The target is inorganic diphosphatase from Eubacteriales, possibly a single domain of it. Residues are numbered sequentially along each chain.

Target sequence: MKRSVTVIVDRPLGSTHPAHPGLVYPVNYGYVPGVIAADGEEQDAYILGSDEPVRQFTGVLAAVVYRRDDVEEKWVVVPVDADFTEAEIARLIDFQEQYFNSTVHLCGD

Starting antibody, VH and VL: VH: EVQLQESGPSLVKPSQTLSLTCSVTGDSVTNILYSWIRKFPGNKLEYMGYIASDGGINYHPSLKSRISITRDTSKNQYYLQLNSVTTEDTATYYCARYFQYYWGQGTSVTVSS VL: DIVLTQSPATLSVTPGDSVSLSCRASQSINSNLHWYQQKSHESPRLLIKYVSIRASGIPSRFSGSGSGTDFTLSINSVETEDFGMYFCQQAYLEPTTFGGGTKLEIK

Predicted complex (target, then binder):
Amino acid sequence: MKRSVTVIVDRPLGSTHPAHPGLVYPVNYGYVPGVIAADGEEQDAYILGSDEPVRQFTGVLAAVVYRRDDVEEKWVVVPVDADFTEAEIARLIDFQEQYFNSTVHLCGD
Amino acid sequence: EVQLQESGPSLVKPSQTLSLTCSVTGDSVTNILYSWIRKFPGNKLEYMGYIASDGGINYHPSLKSRISITRDTSKNQYYLQLNSVTTEDTATYYCARYFQYYWGQGTSVTVSS
Amino acid sequence: DIVLTQSPATLSVTPGDSVSLSCRASQSINSNLHWYQQKSHESPRLLIKYVSIRASGIPSRFSGSGSGTDFTLSINSVETEDFGMYFCQQAYLEPTTFGGGTKLEIK
């Protein structure tokens, strides 16, 4: 059973990026309260499998994104019964990950 | 159920301003990005621009000098204004909700003297 | 602007046939390619996002493939409800653009 995760969304689907004019978030993006990432901030997470903007989402940790040029990792949280491939995840997060040297690793190998 | 409905004139004279309204039900016009798209005779689609949840605006470069997209949150509507129209602006105009899952029924606009 | 070229312009088929519709981009758009269907007298609807991910409620007979500049929408065993226009869209670079469409019509 994959880890249950609650994400607080601060960049809802369809919102604009604060630092990059013209960049629209095609997915909900936020952070996991109480989980501290390597940079000392709360763990960032993508939410996939939802086509609506939300303020909070509870799902399962499906993958981790490792960025080789940064200490940060990003989590990928999906609905409990969703089945995303590595390739599908990579396509859905490419809007942001295209600017980093990153790899996607599925959880629950 | 999210529904979008366009309204406005079906006939506009050259050099005038085209003004269209999109009425949104089942969602707040500030909840996500809303856009205008038009279809020309011959089935060519053109993405005209959008207003995002936070009010951010983006316009097609060829239209930026004469287009305005605005909204009224109290009426749950957003608007298209296109100045100085010509016959080349004759099209069916659609409002759409991001990621274009929901489109309005479309409104046909003819620009003619 | 990124130009999307769809071919063929018209495709005449009998229900039950399987077909492929082509969309070619003037430059790489990675996988930021989306497909829409517009039936006669209806508004467009999203079929597939990001090349291969079906929108909610879209039957599995619709599938997409491709990357970079060459993309394909496949319809396995066309049904009578599938006739209409099909458009591709890129959202990789602004301005977002659409292809010229392929009309799928009954033979």

Every structure and outcome below is computed by a structure prediction model, not measured, and real binding may differ.

The first round makes two mutations in VH. L33F is in CDR-H1, where L33 packs on the target's G14 and V24; S53I is in CDR-H2, where S53 sits loosely near G14 and S15. The double mutant is much less likely to bind, by the model, so the starting design remains the template. The variant gets no reliable placement, so there are no new contacts to read. Both new side chains are bulkier, and crowding against this loop is a plausible cause.

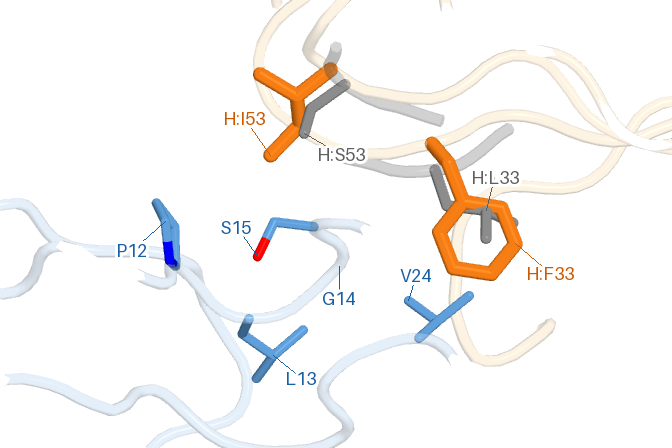
VH L33F and S53I near the target's P12, L13, G14, S15 and V24, with old side chains in gray, new ones in orange and target residues in blue. Dashes in these pictures mark polar contacts in a single prediction; the text follows the consensus of the predictions, so the two can differ.

The second round turns to VL with K49R and Y50D. K49, a framework residue, forms a salt bridge with the target's D51, while Y50 in CDR-L2 packs on L92, a helix residue. By the model, this pair is much less likely to bind, and the template stands. Again the complex cannot be placed with confidence. K49R keeps the positive charge, so the likelier problem is Y50D, which sets a small, charged group where an aromatic ring covered a leucine.

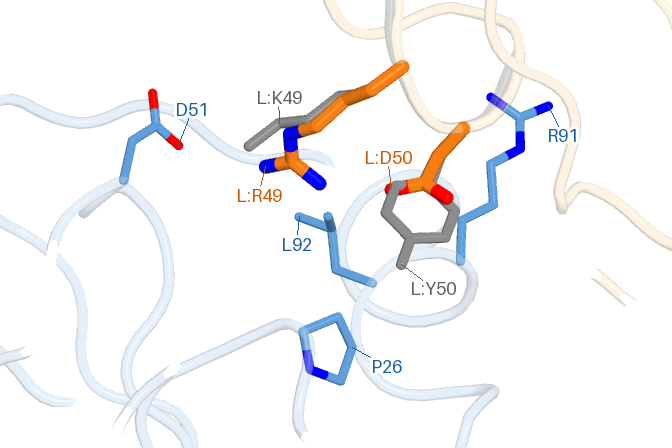
VL Y50D and K49R, laid onto the earlier design's pose, near the target's P26, D51, R91 and L92.

Next come two mutations in CDR-H3 of VH: R97K and Y102M. R97 forms a salt bridge with the target's E52, and Y102 lies close to the same residue without firm contact. The result is much less likely to bind, by the model, and the template is unchanged. No trustworthy pose emerges. Lysine keeps the charge of arginine, so charge alone does not explain the drop, and the two mutations are not separated.

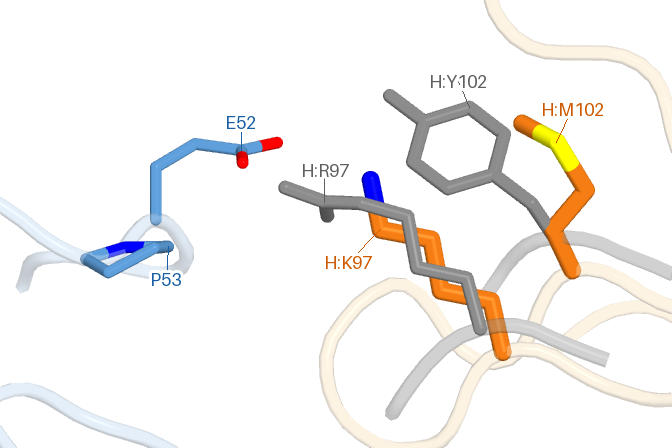
VH R97K and Y102M near the target's E52 and P53.

The fourth round combines VH L33E with VH R97H. The template's L33 packs on G14 and V24, and its R97 pairs with E52. The model rates this variant much less likely to bind, so it is set aside. Its interface is unresolved. The chemistry is unfavorable at both sites, probably: glutamate brings charge to a nonpolar contact, and histidine is a weaker positive partner for E52.

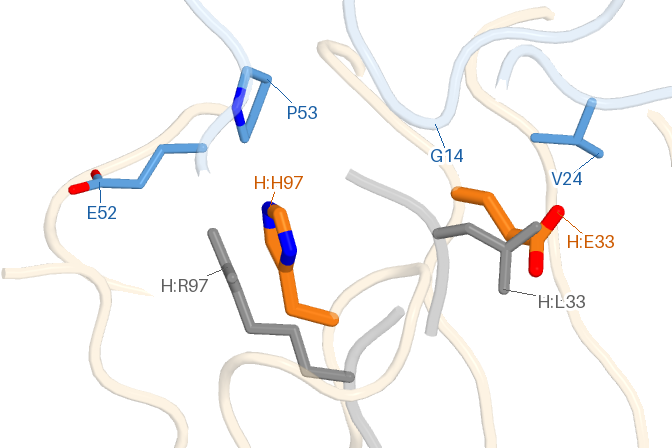
VH L33E and R97H near the target's G14, V24, E52 and P53.

Four mutations arrive together in the fifth round: VH Y50Q and Y98H, with VL Y50Q and S52Y. VH Y50, in CDR-H2, packs on V24; VH Y98, in CDR-H3, packs on L13, G14, V24 and P26. VL Y50 packs on L92, and VL S52, also in CDR-L2, hydrogen-bonds to R91. Much less likely to bind, by the model, the variant is not carried forward. Its pose is too uncertain to show which contacts survive. Two glutamines replacing tyrosines against V24 and L92 probably weaken nonpolar packing, though no single mutation can be blamed.

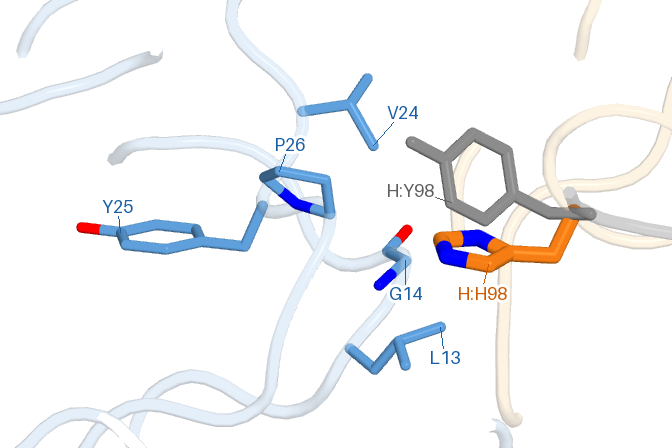
VH Y98H, laid onto the earlier design's pose, near the target's L13, G14, V24, Y25 and P26.

The sixth round pairs VH F99M, in CDR-H3, with VL Y92K, in CDR-L3. F99 has no steady contact with the target, and Y92 only grazes Q98 on a helix. This design is more likely to bind, by the model, and becomes the template. Yet M99 still makes no steady contact and K92 still only grazes Q98, so the contacts do not explain the gain.

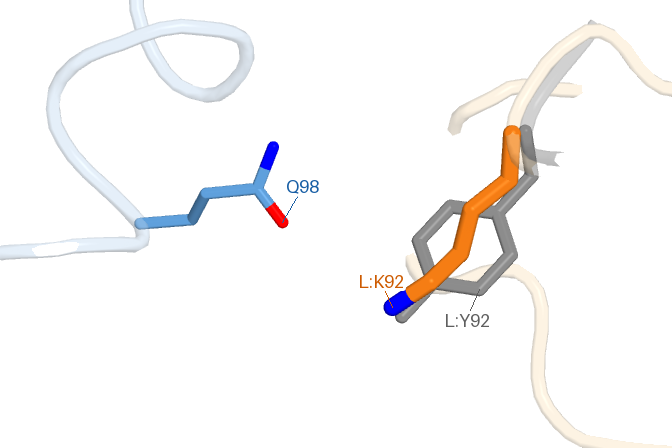
VL Y92K near the target's Q98.

From this new template, the seventh round tries VH Y98F and Y101A, both in CDR-H3. Y98 packs on L13, G14, V24 and P26; Y101 packs on D51 and hydrogen-bonds to it. The variant is less likely to bind, by the model, and the template stays. F98 keeps all four packing contacts, whereas A101 has no steady contact. Elsewhere, VH Y50 loses V24 and VL V51 gains packing on R91. Losing the tyrosine beside D51 is a plausible part of the cost, because alanine can neither reach as far nor hydrogen-bond through its side chain.

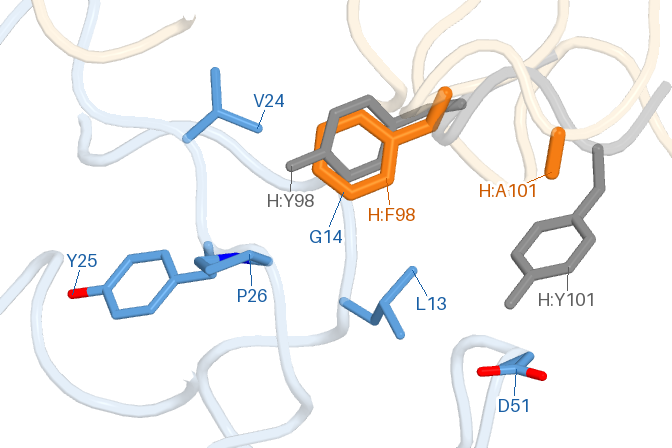
VH Y98F and Y101A near the target's L13, G14, V24, Y25, P26 and D51.

The eighth round has VH A52F in CDR-H2, VL V51A and S52D in CDR-L2, and VL K92Y, which restores the starting residue. A52 sits near T16 and V51 near R91, both lightly; S52 hydrogen-bonds to R91, and K92 grazes Q98. By the model, the combination is much less likely to bind, leaving the template in place. It has no dependable pose. A large phenylalanine in place of a small alanine may crowd the loop at T16, but three other mutations share the result.

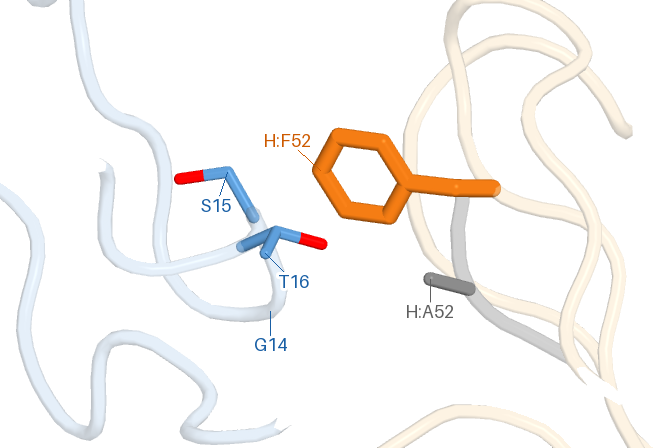
VH A52F near the target's G14, S15 and T16.

In the ninth round, VH N31D in CDR-H1 joins VL N30G in CDR-L1 and VL K92Y and E94T in CDR-L3. All four old residues touch the target only lightly: N31 at P53, N30 at D94 and Q98, K92 at Q98, and E94 at G22. Even so, the variant is much less likely to bind, by the model, and is dropped. Without a confident placement, the contacts do not explain why.

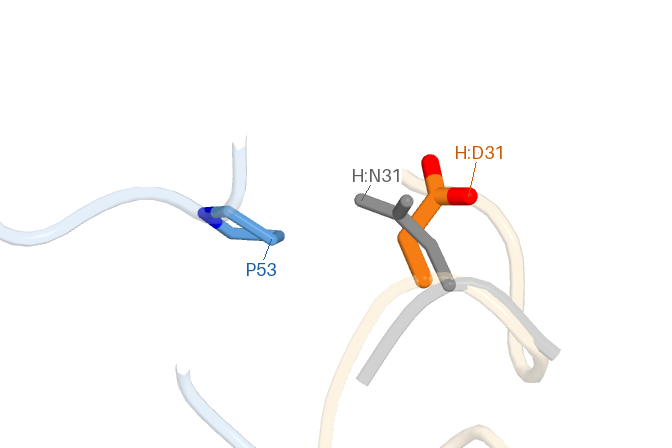
VH N31D near the target's P53.

The tenth round tests VH I32G, Y101D and Y102K with VL E94D. In this template I32, in CDR-H1, packs on L13, G14 and P53. Y101 packs on and hydrogen-bonds to D51, Y102 lies near E52, and E94 lies near G22. The model finds this variant much less likely to bind, and the template holds. The interface cannot be read. One likely contributor is Y101D, which would put a negative charge beside the target's own aspartate.

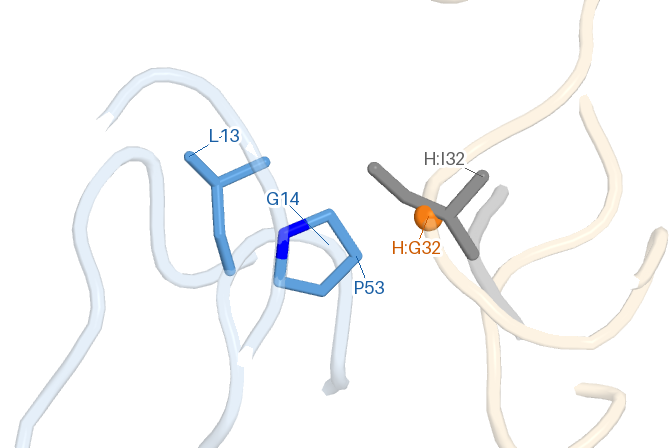
VH I32G near the target's L13, G14 and P53.

VH N31Y and VL E94T make up the eleventh round. N31 only brushes P53, and E94 only brushes G22. The pair is much less likely to bind, by the model, so the template is kept. This time the contacts are visible. Y31 packs on P12, P53 and R55, and its side chain hydrogen-bonds to the backbone of V54, while T94 touches nothing steadily. The whole pose shifts: VH D27 gains a salt bridge with R55, I32 trades L13 for P12, L33 gains a backbone-to-backbone hydrogen bond with G14, and Y101 loses its hydrogen bond to D51. The large tyrosine may win local contacts at the expense of the overall fit.

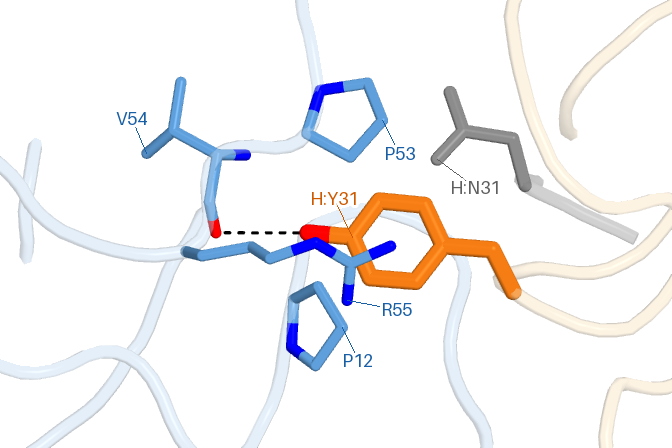
VH N31Y near the target's P12, P53, V54 and R55.

The twelfth round stays in VL, with N30Q and Y50L. N30 lies near D94 and Q98; Y50 packs on P26 and L92. The outcome is a design less likely to bind, by the model, and no change of template. Q30 stays close to D94 but not Q98, and L50 packs on R91 and L92 but gives up P26. Leucine is nonpolar but smaller than tyrosine, so it may cover this patch less fully.

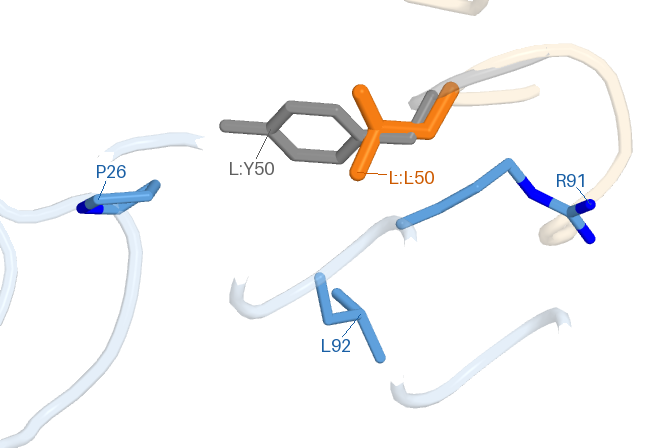
VL Y50L near the target's P26, R91 and L92.

In the thirteenth round, VH N58W changes CDR-H2 and VH Y102Q changes CDR-H3. N58 lies near G22 and Y102 near E52, neither firmly. This variant is less likely to bind, by the model, and the template remains. Neither W58 nor Q102 makes a steady contact, so the tryptophan probably adds bulk without any packing to repay it.

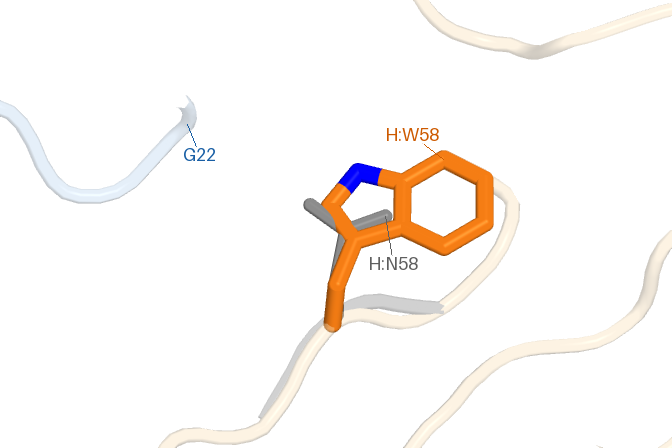
VH N58W near the target's G22.

The fourteenth round returns to CDR-H3 of VH with Y98V and Y101H. Y98 packs on L13, G14, V24 and P26, and Y101 both packs on and hydrogen-bonds to D51. Much less likely to bind, by the model, the variant leaves the template untouched. No pose can be trusted. Valine has neither tyrosine's size nor its side chain's ability to hydrogen-bond, which may contribute, but Y101H changes at the same time.

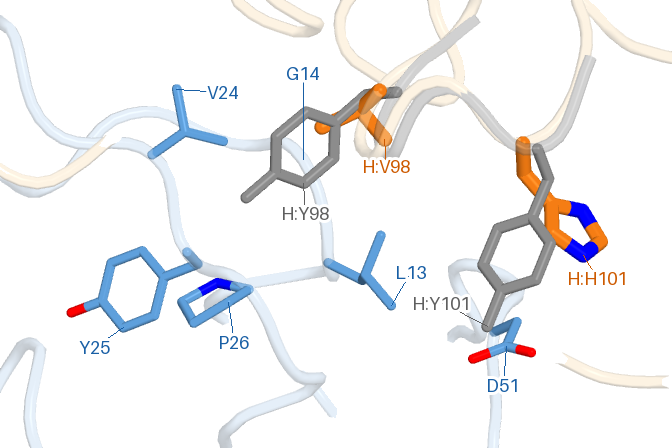
VH Y98V and Y101H near the target's L13, G14, V24, Y25, P26 and D51.

The fifteenth round combines VH N31K and A52T with VL N30D and I53G. N31 lies near P53, A52 near T16, and N30 near D94 and Q98, while I53 in CDR-L2 packs on E88 and L92. By the model this variant is much less likely to bind, and it goes no further. Its placement is unreliable. N30D probably hurts by facing D94 with a second negative charge, though its share of the loss is unknown.

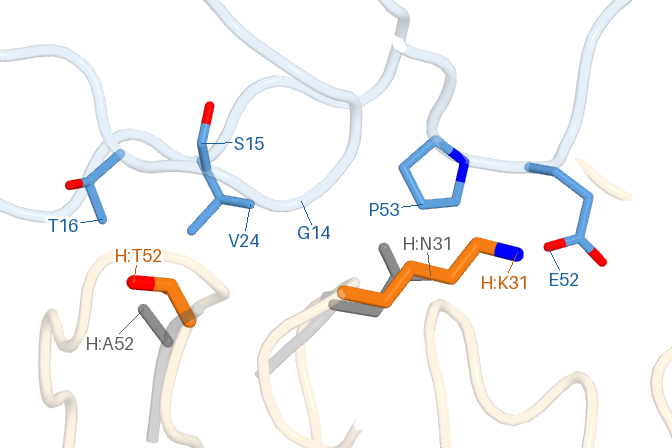
VH N31K and A52T near the target's G14, S15, T16, V24, E52 and P53.

The sixteenth round makes two VL mutations, N30R and E94W. N30 only brushes D94 and Q98, and E94 only brushes G22. The new design is more likely to bind, by the model, and takes over as the template. R30 forms a salt bridge with D94 and packs on Q98, whereas W94 has no steady contact. Opposite charges make R30 the more readily explained half of the gain, but the pair is not separated.

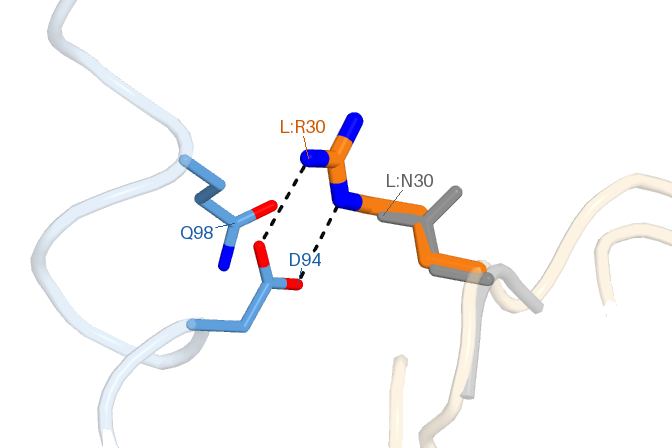
VL N30R near the target's D94 and Q98.

The seventeenth round mutates VH I32G and Y98N, and VL A91S and L93D in CDR-L3. I32 packs on L13 and P53; Y98 packs on L13, G14, V24 and P26; A91 and L93 have no steady target contact. The combination is more likely to bind, by the model, and becomes the template. G32 keeps only loose proximity to the loop, while N98 packs on L13 and its side chain hydrogen-bonds to the backbone of D51. S91 and D93 still touch nothing steadily. Around them, VH N31 now packs on P53 and the S53 backbone hydrogen-bonds to that of G14, but Y101 loses its hydrogen bond to D51 and D27 comes near E52, a like charge. The new polar contacts may compensate for the lost packing.

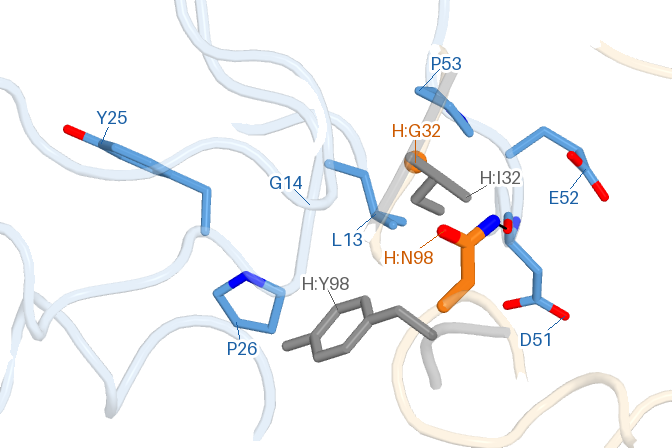
VH Y98N and I32G near the target's L13, G14, Y25, P26, D51, E52 and P53.

This last template is the best design overall, and the model rates it much more likely to bind than the start. It carries VH I32G, Y98N and F99M, and VL N30R, A91S, Y92K, L93D and E94W.

Final antibody, VH and VL: VH: EVQLQESGPSLVKPSQTLSLTCSVTGDSVTNGLYSWIRKFPGNKLEYMGYIASDGGINYHPSLKSRISITRDTSKNQYYLQLNSVTTEDTATYYCARNMQYYWGQGTSVTVSS VL: DIVLTQSPATLSVTPGDSVSLSCRASQSIRSNLHWYQQKSHESPRLLIKYVSIRASGIPSRFSGSGSGTDFTLSINSVETEDFGMYFCQQSKDWPTTFGGGTKLEIK

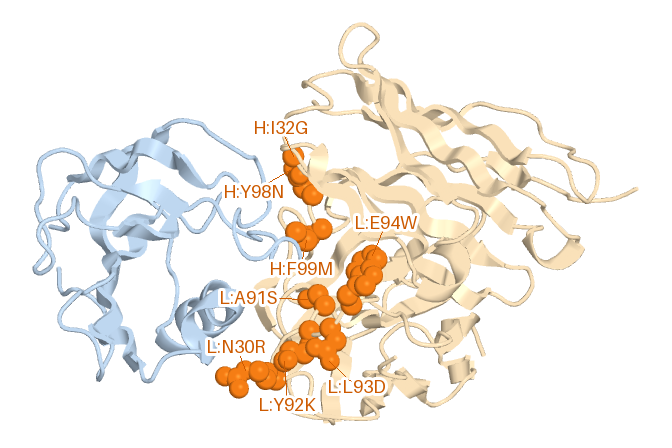
The whole final complex, with the target in pale blue, the binder in pale orange, and side chains that differ from the start as orange spheres.

What this target wants, as far as the predictions favor it, is charge matched to charge around compact nonpolar packing. In VH, R97 faces E52, and both K and H fare badly there in combination, so keeping arginine is the cautious choice. In VL, K49 faces D51 and R30 faces D94; at position 30, the variants with G, Q or D all lose ground. Acidic side chains are best kept away from D51, E52 and D94.

The nonpolar contacts need side chains of the right size. VH L33 suits G14 and V24, and neither F nor E succeeds there. VH Y50 covers V24, and VL Y50 covers L92, where D, Q and L all appear in weaker designs. VL I53 adds packing on E88 and L92, and VL S52 supplies a hydrogen bond to R91. Bulk near the G14 to T16 loop, as with VH S53I or A52F, looks risky.

CDR-H3 calls for more nuance. VH Y101 is worth keeping beside D51, since A, D and H all come with losses, although its hydrogen bond is not essential in the final design. VH position 98 does not require an aromatic ring: N succeeds in company where F, H and V do not. Likewise, VH I32G appears in both a losing and a winning combination, so its effect depends on its partners or is masked by them. The gains accompanying VH F99M and the VL CDR-L3 mutations remain unexplained by direct contacts, and testing each alone would be the way to learn which ones matter.